The target is the SecDF P1 head subdomain domain-containing protein from Pedobacter.

Target sequence, possibly a single domain: MKALVNTILILIISFGNALSDVPKNKLQSGWYLITDNKTSTSIKLNKSDKVYMIEKEIFISVKSIAHMEVAMERYGNRNNPILNFTLDSDASSKLGSLSSGFNTNRQMGLIINNKLIQVVTIFGEFSGNKISLAGKFTKEELLKLKTSIEDEKH

Starting minibinder sequence: MFPKNAINPSDVEENNNPAEFFYNGKLMAAEKEDGKYKLVKYDDDMEVESFEEFDSFEDLVASL

Every structure and outcome here is a computer prediction, and none has been confirmed by experiment.

Is a binder carrying Ala6Gly and Glu31Gln something I'd regret ordering? Probably; predicted binding gets worse. The mutations remove a methyl group from a loop and a negative charge from the binder's second strand. Neither this design nor the starting one can be placed reliably on the target, so contacts cannot explain the drop. The starting sequence remains the parent, the best design so far and the one on which new mutations are made.

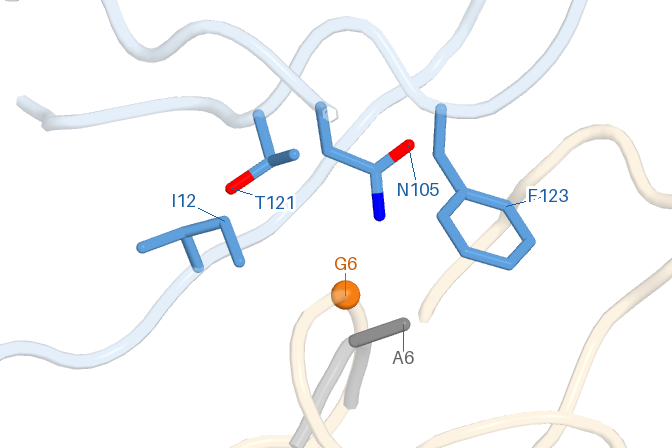
Ala6Gly near target Ile12, Asn105, Thr121 and Phe123, with the old binder laid onto the new pose, the old side chain gray, the new one orange and target residues blue. Only one of the repeated predictions is pictured each time, with dashes for its possible hydrogen bonds; only those that persist from model to model count as bonds in the text.

Compare the design carrying Pro3Val and Ser10Glu with the parent: which binds more tightly? The parent does, according to the prediction. Both mutations sit in binder loops, one removing proline's backbone restraint and the other adding a negative charge. There is still no trustworthy pose to interpret, and both are dropped.

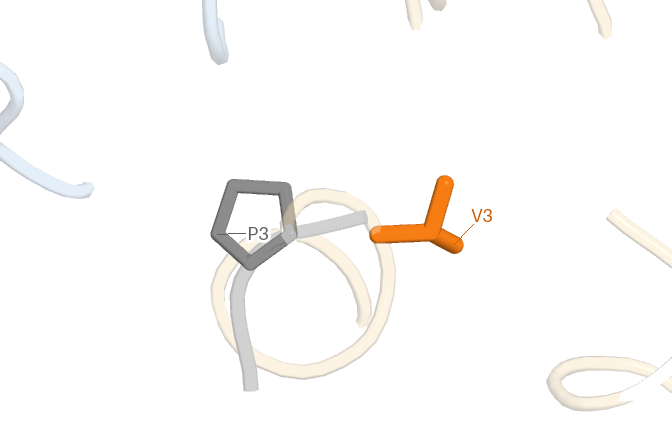
Pro3Val, with the old binder laid onto the new pose and no target residue near enough to draw.

With Glu20Val and Val48Ile, is binding tightened or loosened? Greatly tightened, by the look of the prediction, and a well-defined complex appears. Val20, in the binder's first strand, rests against target Gln118 and Val120 and forms a backbone hydrogen bond with target Thr121. Ile48, in a binder loop, lies against target Glu73 and Tyr75. Valine favors strands and is easier to bury than glutamate, while isoleucine offers extra nonpolar surface. Either or both could explain the gain, and both enter the new parent.

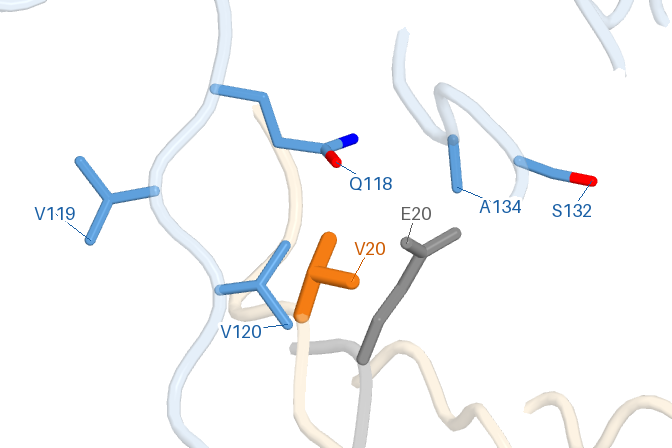
Glu20Val beside target Gln118, Val119, Val120, Ser132 and Ala134.

Would I regret ordering Phe22Ile with Phe51Glu? No, the pair improves predicted binding. In the binder's first strand, Ile22 keeps the contacts with target Val120, Ile122 and Phe126 and the backbone bonds to Thr121 and Phe123, though it no longer reaches Ile131. In the fourth strand, binder Glu51 still leans on target Tyr75 and makes a salt bridge with Arg78, which phenylalanine only rested against. That charge pairing is a plausible benefit, but neither mutation is tested alone. Both are carried forward.

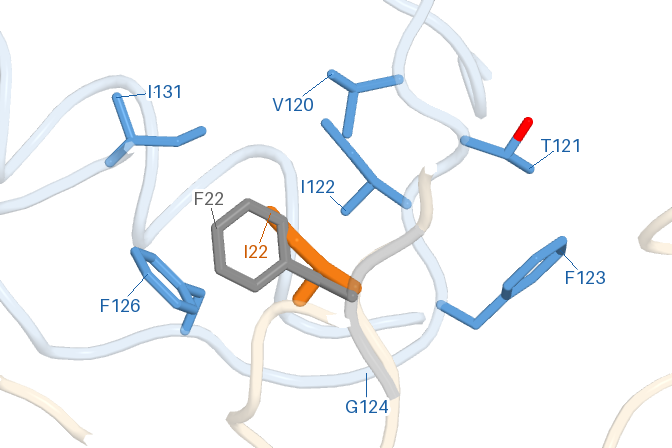
Phe22Ile among target Val120, Thr121, Ile122, Phe123, Phe126 and Ile131.

Which holds the target more tightly, the parent or a design with Met46Gly and Ile48Asn? The parent, by a wide predicted margin. Binder Met46 lies across target Lys130, Ile131 and Ser132, whereas glycine only grazes the surface. In the same binder loop, Asn48 loses isoleucine's close fit against target Glu73 and Tyr75. Removing two nonpolar anchors probably explains the loss, and the parent stays.

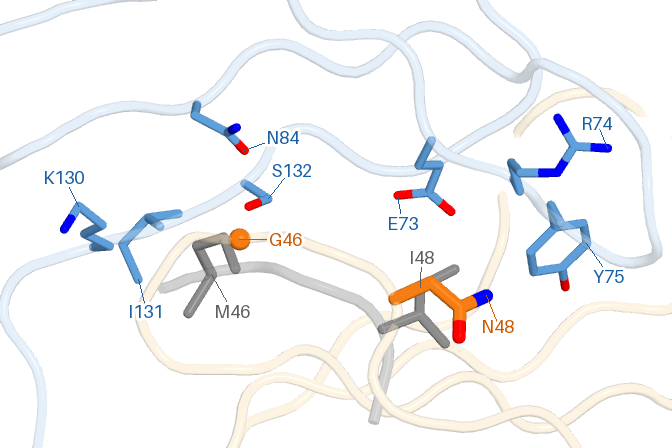
Met46Gly and Ile48Asn with target Glu73, Tyr75, Asn84, Lys130, Ile131 and Ser132.

Do Phe2Leu and Glu33Gln tighten binding or loosen it? Seemingly neither; the prediction is about the same. Leucine in the binder's opening loop takes over phenylalanine's contact with target Phe123. In the second strand, binder Gln33 gives up a salt bridge to target Lys136, which suggests that this bridge is dispensable. Neither mutation is kept.

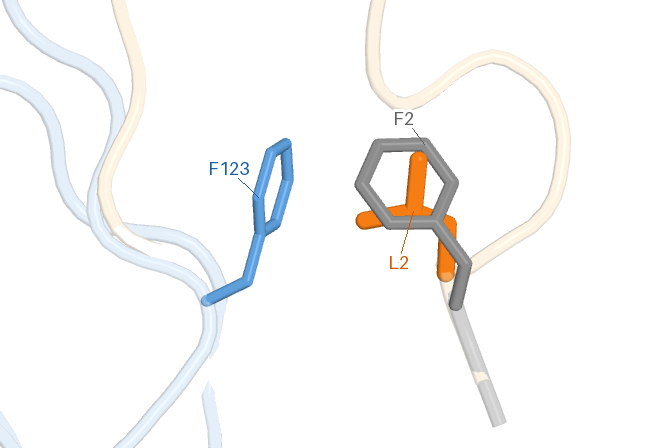
Phe2Leu next to target Phe123.

Is Ile48Gly something I'd regret ordering? Probably; predicted binding gets much worse. Without its side chain, this binder loop position loses its hold on target Glu73 and Tyr75 and merely brushes Arg74. New contacts elsewhere, including a backbone hydrogen bond from binder Glu47 to target Arg74, do not compensate. This single mutation isolates the importance of Ile48, probably for its packing, although glycine may also make the loop floppier. Isoleucine stays.

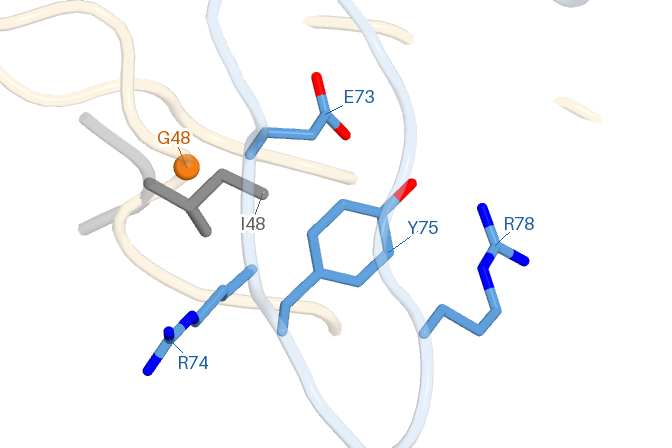
Ile48Gly with target Glu73, Arg74, Tyr75 and Arg78.

Set the design with Ser10Asn and Met46Gly beside the parent: which binds more tightly? The parent is predicted to, by far. Binder loop position 10 loses its hydrogen bond with target Lys50, and Gly46 again gives up methionine's packing along target Lys130, Ile131 and Ser132. Two large losses now share Met46Gly, making it the likelier cause, though it has a companion each time. The parent is retained.

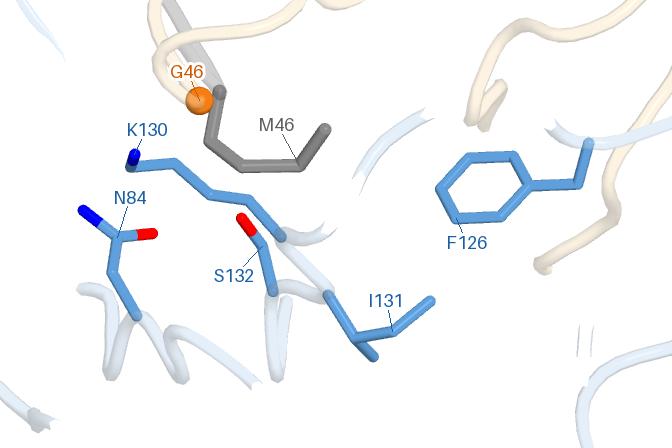
Met46Gly near target Asn84, Phe126, Lys130, Ile131 and Ser132.

With Tyr42Leu, is binding tightened or loosened? Loosened, going by the prediction. Tyr42, in the binder's third strand, hydrogen bonds to target Glu73 and fits against that residue, Ile82 and Ala134. Leucine is shorter, has no hydroxyl and scarcely reaches Glu73. Nonpolar character alone seems insufficient here, although the ring's contribution cannot be separated from the hydroxyl's. Tyrosine stays.

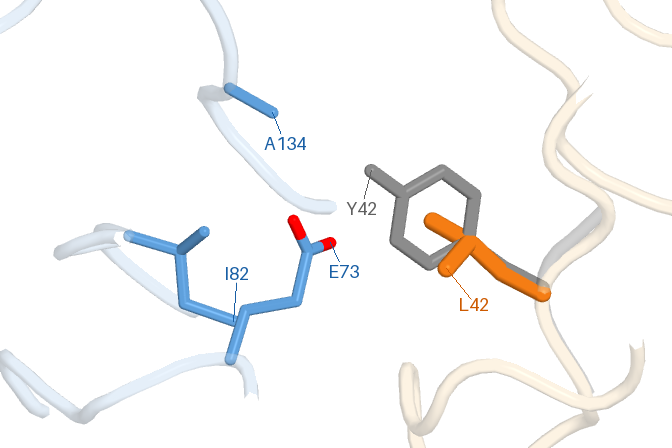
Tyr42Leu with target Glu73, Ile82 and Ala134.

Would ordering Ile22Tyr with Ile48Asn be a cause for regret? Probably; modelled binding weakens. Binder Tyr22 preserves the first strand's contacts and adds a hydrogen bond to the backbone of target Ser132. Binder Asn48, however, loses the packing against target Glu73 and Tyr75, and the salt bridge from binder Asp45 to target Lys130 also disappears. Given the glycine result, position 48 is the natural suspect, while the effect of Tyr22 remains unclear. Both mutations are discarded.

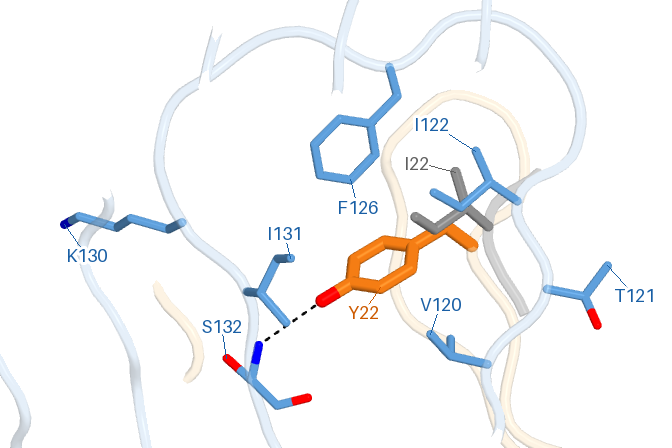
Ile22Tyr among target Val120, Ile122, Phe126, Ile131 and Ser132.

Between the parent and a design with Glu31Gln and Glu49Gln, which binds more tightly? Neither; their predictions look equivalent. Binder position 31 trades a salt bridge with target Arg78 for contact with Lys136, while binder Glu33 picks up the bridge to that arginine, perhaps offsetting the loss. Position 49, in the binder's fourth strand, only skims target Tyr75 either way. The parent is unchanged.

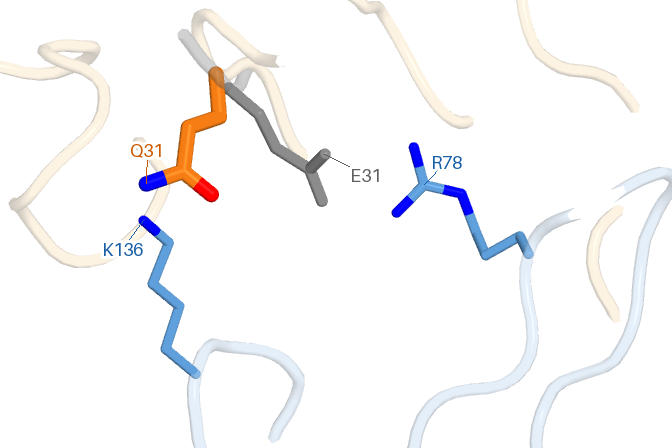
Glu31Gln with target Arg78 and Lys136.

Is binding tighter or looser with Phe2Tyr and Met46His? Looser, as modelled. Binder Tyr2 has no lasting contact with target Phe123. Binder His46 forms hydrogen bonds to target Asn84 and Ser132 and still meets Lys130, but loses Ile131. Polar bonds may be a poor exchange for methionine's flexible, nonpolar fit, though the loss at position 2 could also contribute. Neither mutation goes forward.

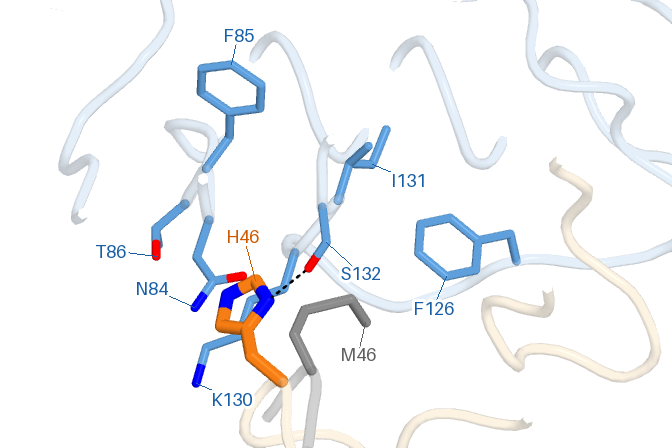
Met46His near target Asn84, Lys130, Ile131 and Ser132.

Is Ser10Asp an order I'd regret? No, it improves predicted binding. The contacts do not readily explain why: this binder loop residue loses its hydrogen bond with target Lys50 and now hardly meets it. A negative charge may suit the lysine-bearing target loop even at a distance. Binder Leu27 gains contact with target Ser132, but that also happens in several designs that fare worse. Asp10 joins the parent.

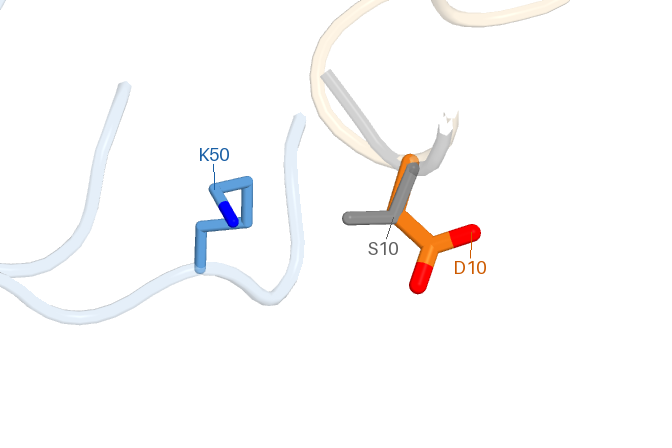
Ser10Asp beside target Lys50.

Compare the design carrying Leu27Thr and Ile48Tyr with this parent: which binds more tightly? The parent does, and the predicted gap is large. In the parent, Leu27 of the binder's second strand rests on target Ile131 and Ser132, while binder Ile48 nestles against target Glu73, Tyr75 and Arg78. The mutated binder can no longer be placed reliably. Threonine may be too small and polar, or tyrosine too bulky, but there is no dependable structure to decide. Both are dropped.

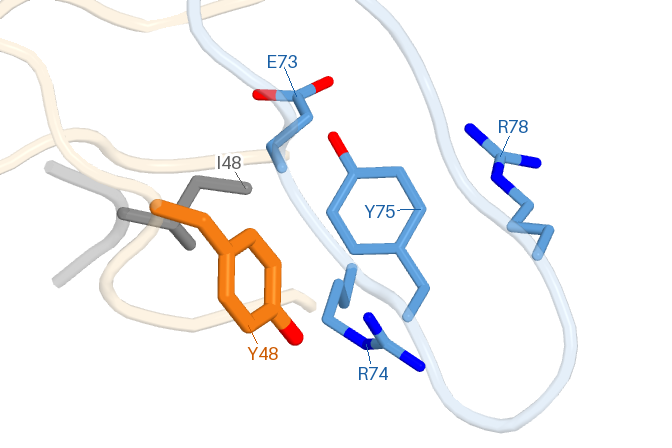
Ile48Tyr with target Glu73, Arg74, Tyr75 and Arg78.

With Ile22Tyr and Tyr42Ser, does the grip tighten or loosen? It loosens sharply in the prediction. Binder Tyr22 again keeps the strand pairing and bonds to the backbone of target Ser132. Binder Ser42 has a hydroxyl but apparently lacks the reach to use it, losing the hydrogen bond to target Glu73 along with the packing against Ile82 and Ala134. The leucine result points toward position 42, without clearing Tyr22. The parent stands.

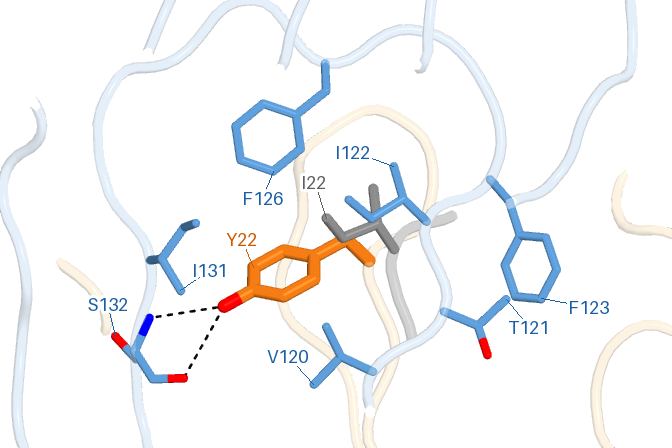
Ile22Tyr with target Val120, Ile122, Phe123, Phe126, Ile131 and Ser132.

Would I regret ordering Val20Gln with Glu33Pro? Probably; binding is expected to be far weaker. Binder Gln20 keeps the backbone bond to target Thr121 and hydrogen bonds to Gln118, but loses valine's packing against Gln118 and Val120. Binder Pro33 loses the bridge to target Lys136. Since that bridge seemed dispensable with glutamine at position 33, the likelier causes are lost packing at position 20, proline disturbing the second strand, or both. Neither is kept.

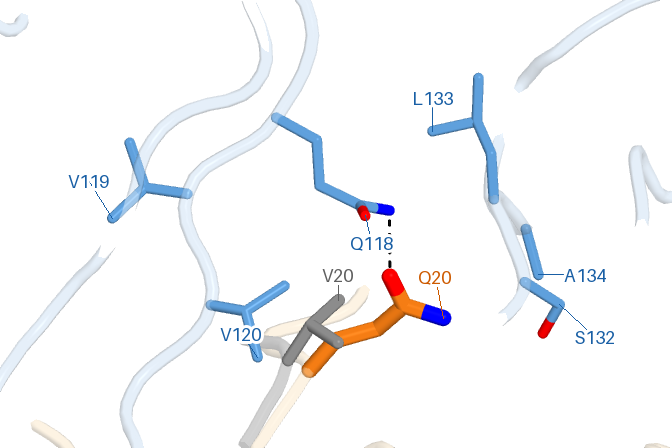
Val20Gln near target Gln118, Val119, Val120, Ser132 and Ala134.

Which binds more tightly, the Pro3Asn design or the parent? Neither; they are predicted to be about equal. Both residues at this binder loop position make only glancing contact with target Phe123, and binder Ala6 loses its contact with that ring at little apparent cost. The parent keeps its proline.

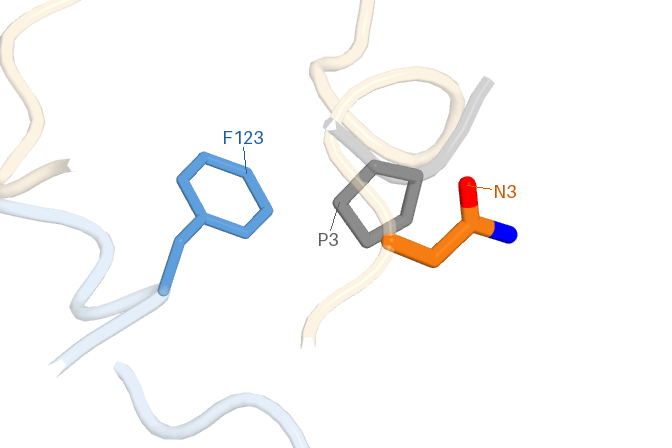
Pro3Asn next to target Phe123.

The best design overall carries Glu20Val, Val48Ile, Phe22Ile, Phe51Glu and Ser10Asp. It has a confidently modelled interface and is predicted to bind far better than the starting binder.

Its sequence is: MFPKNAINPDDVEENNNPAVFIYNGKLMAAEKEDGKYKLVKYDDDMEIESEEEFDSFEDLVASL

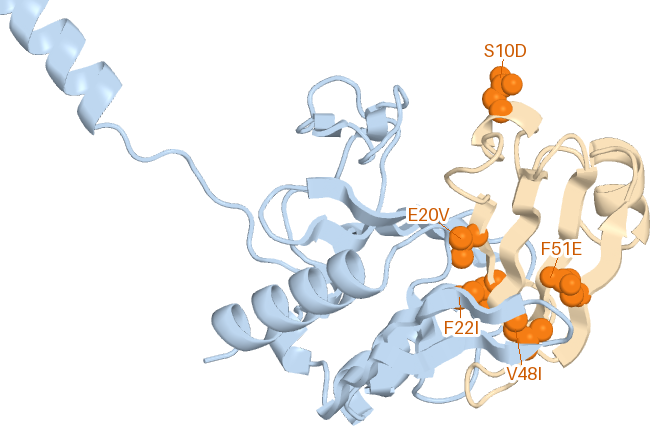
The whole final complex, with the target pale blue, the binder pale orange and side chains that differ from the start as orange spheres.

The predictions favor a binder whose first strand pairs with the target backbone at Thr121 and Phe123 and lays branched, nonpolar side chains over target Val120, Ile122 and Phe126. Binder Val20 and Ile22 fill that role, though each arrives with a partner mutation.

The clearest side-chain evidence is for binder Ile48, a compact hydrophobic residue against target Glu73 and Tyr75, and binder Tyr42, whose ring and hydroxyl reach target Ile82, Ala134 and Glu73. Paired mutations also support nonpolar Met46 and, less firmly, Leu27 on the binder, facing target Ile131 and Ser132. Around this core, the predictions favor binder Asp10 near target Lys50, and possibly binder Glu51 opposite target Arg78, while the binder's glutamates at 31, 33 and 49 can give way to glutamine with little change.

They disfavor shrinking the side chains at binder positions 42, 46 and 48, and designs that put polar residues at 20, 27, 46 or 48 all fare worse. Tyrosine at 48 and proline in the second strand also deserve caution. Against this target, an added hydrogen bond does not appear to make up for lost packing.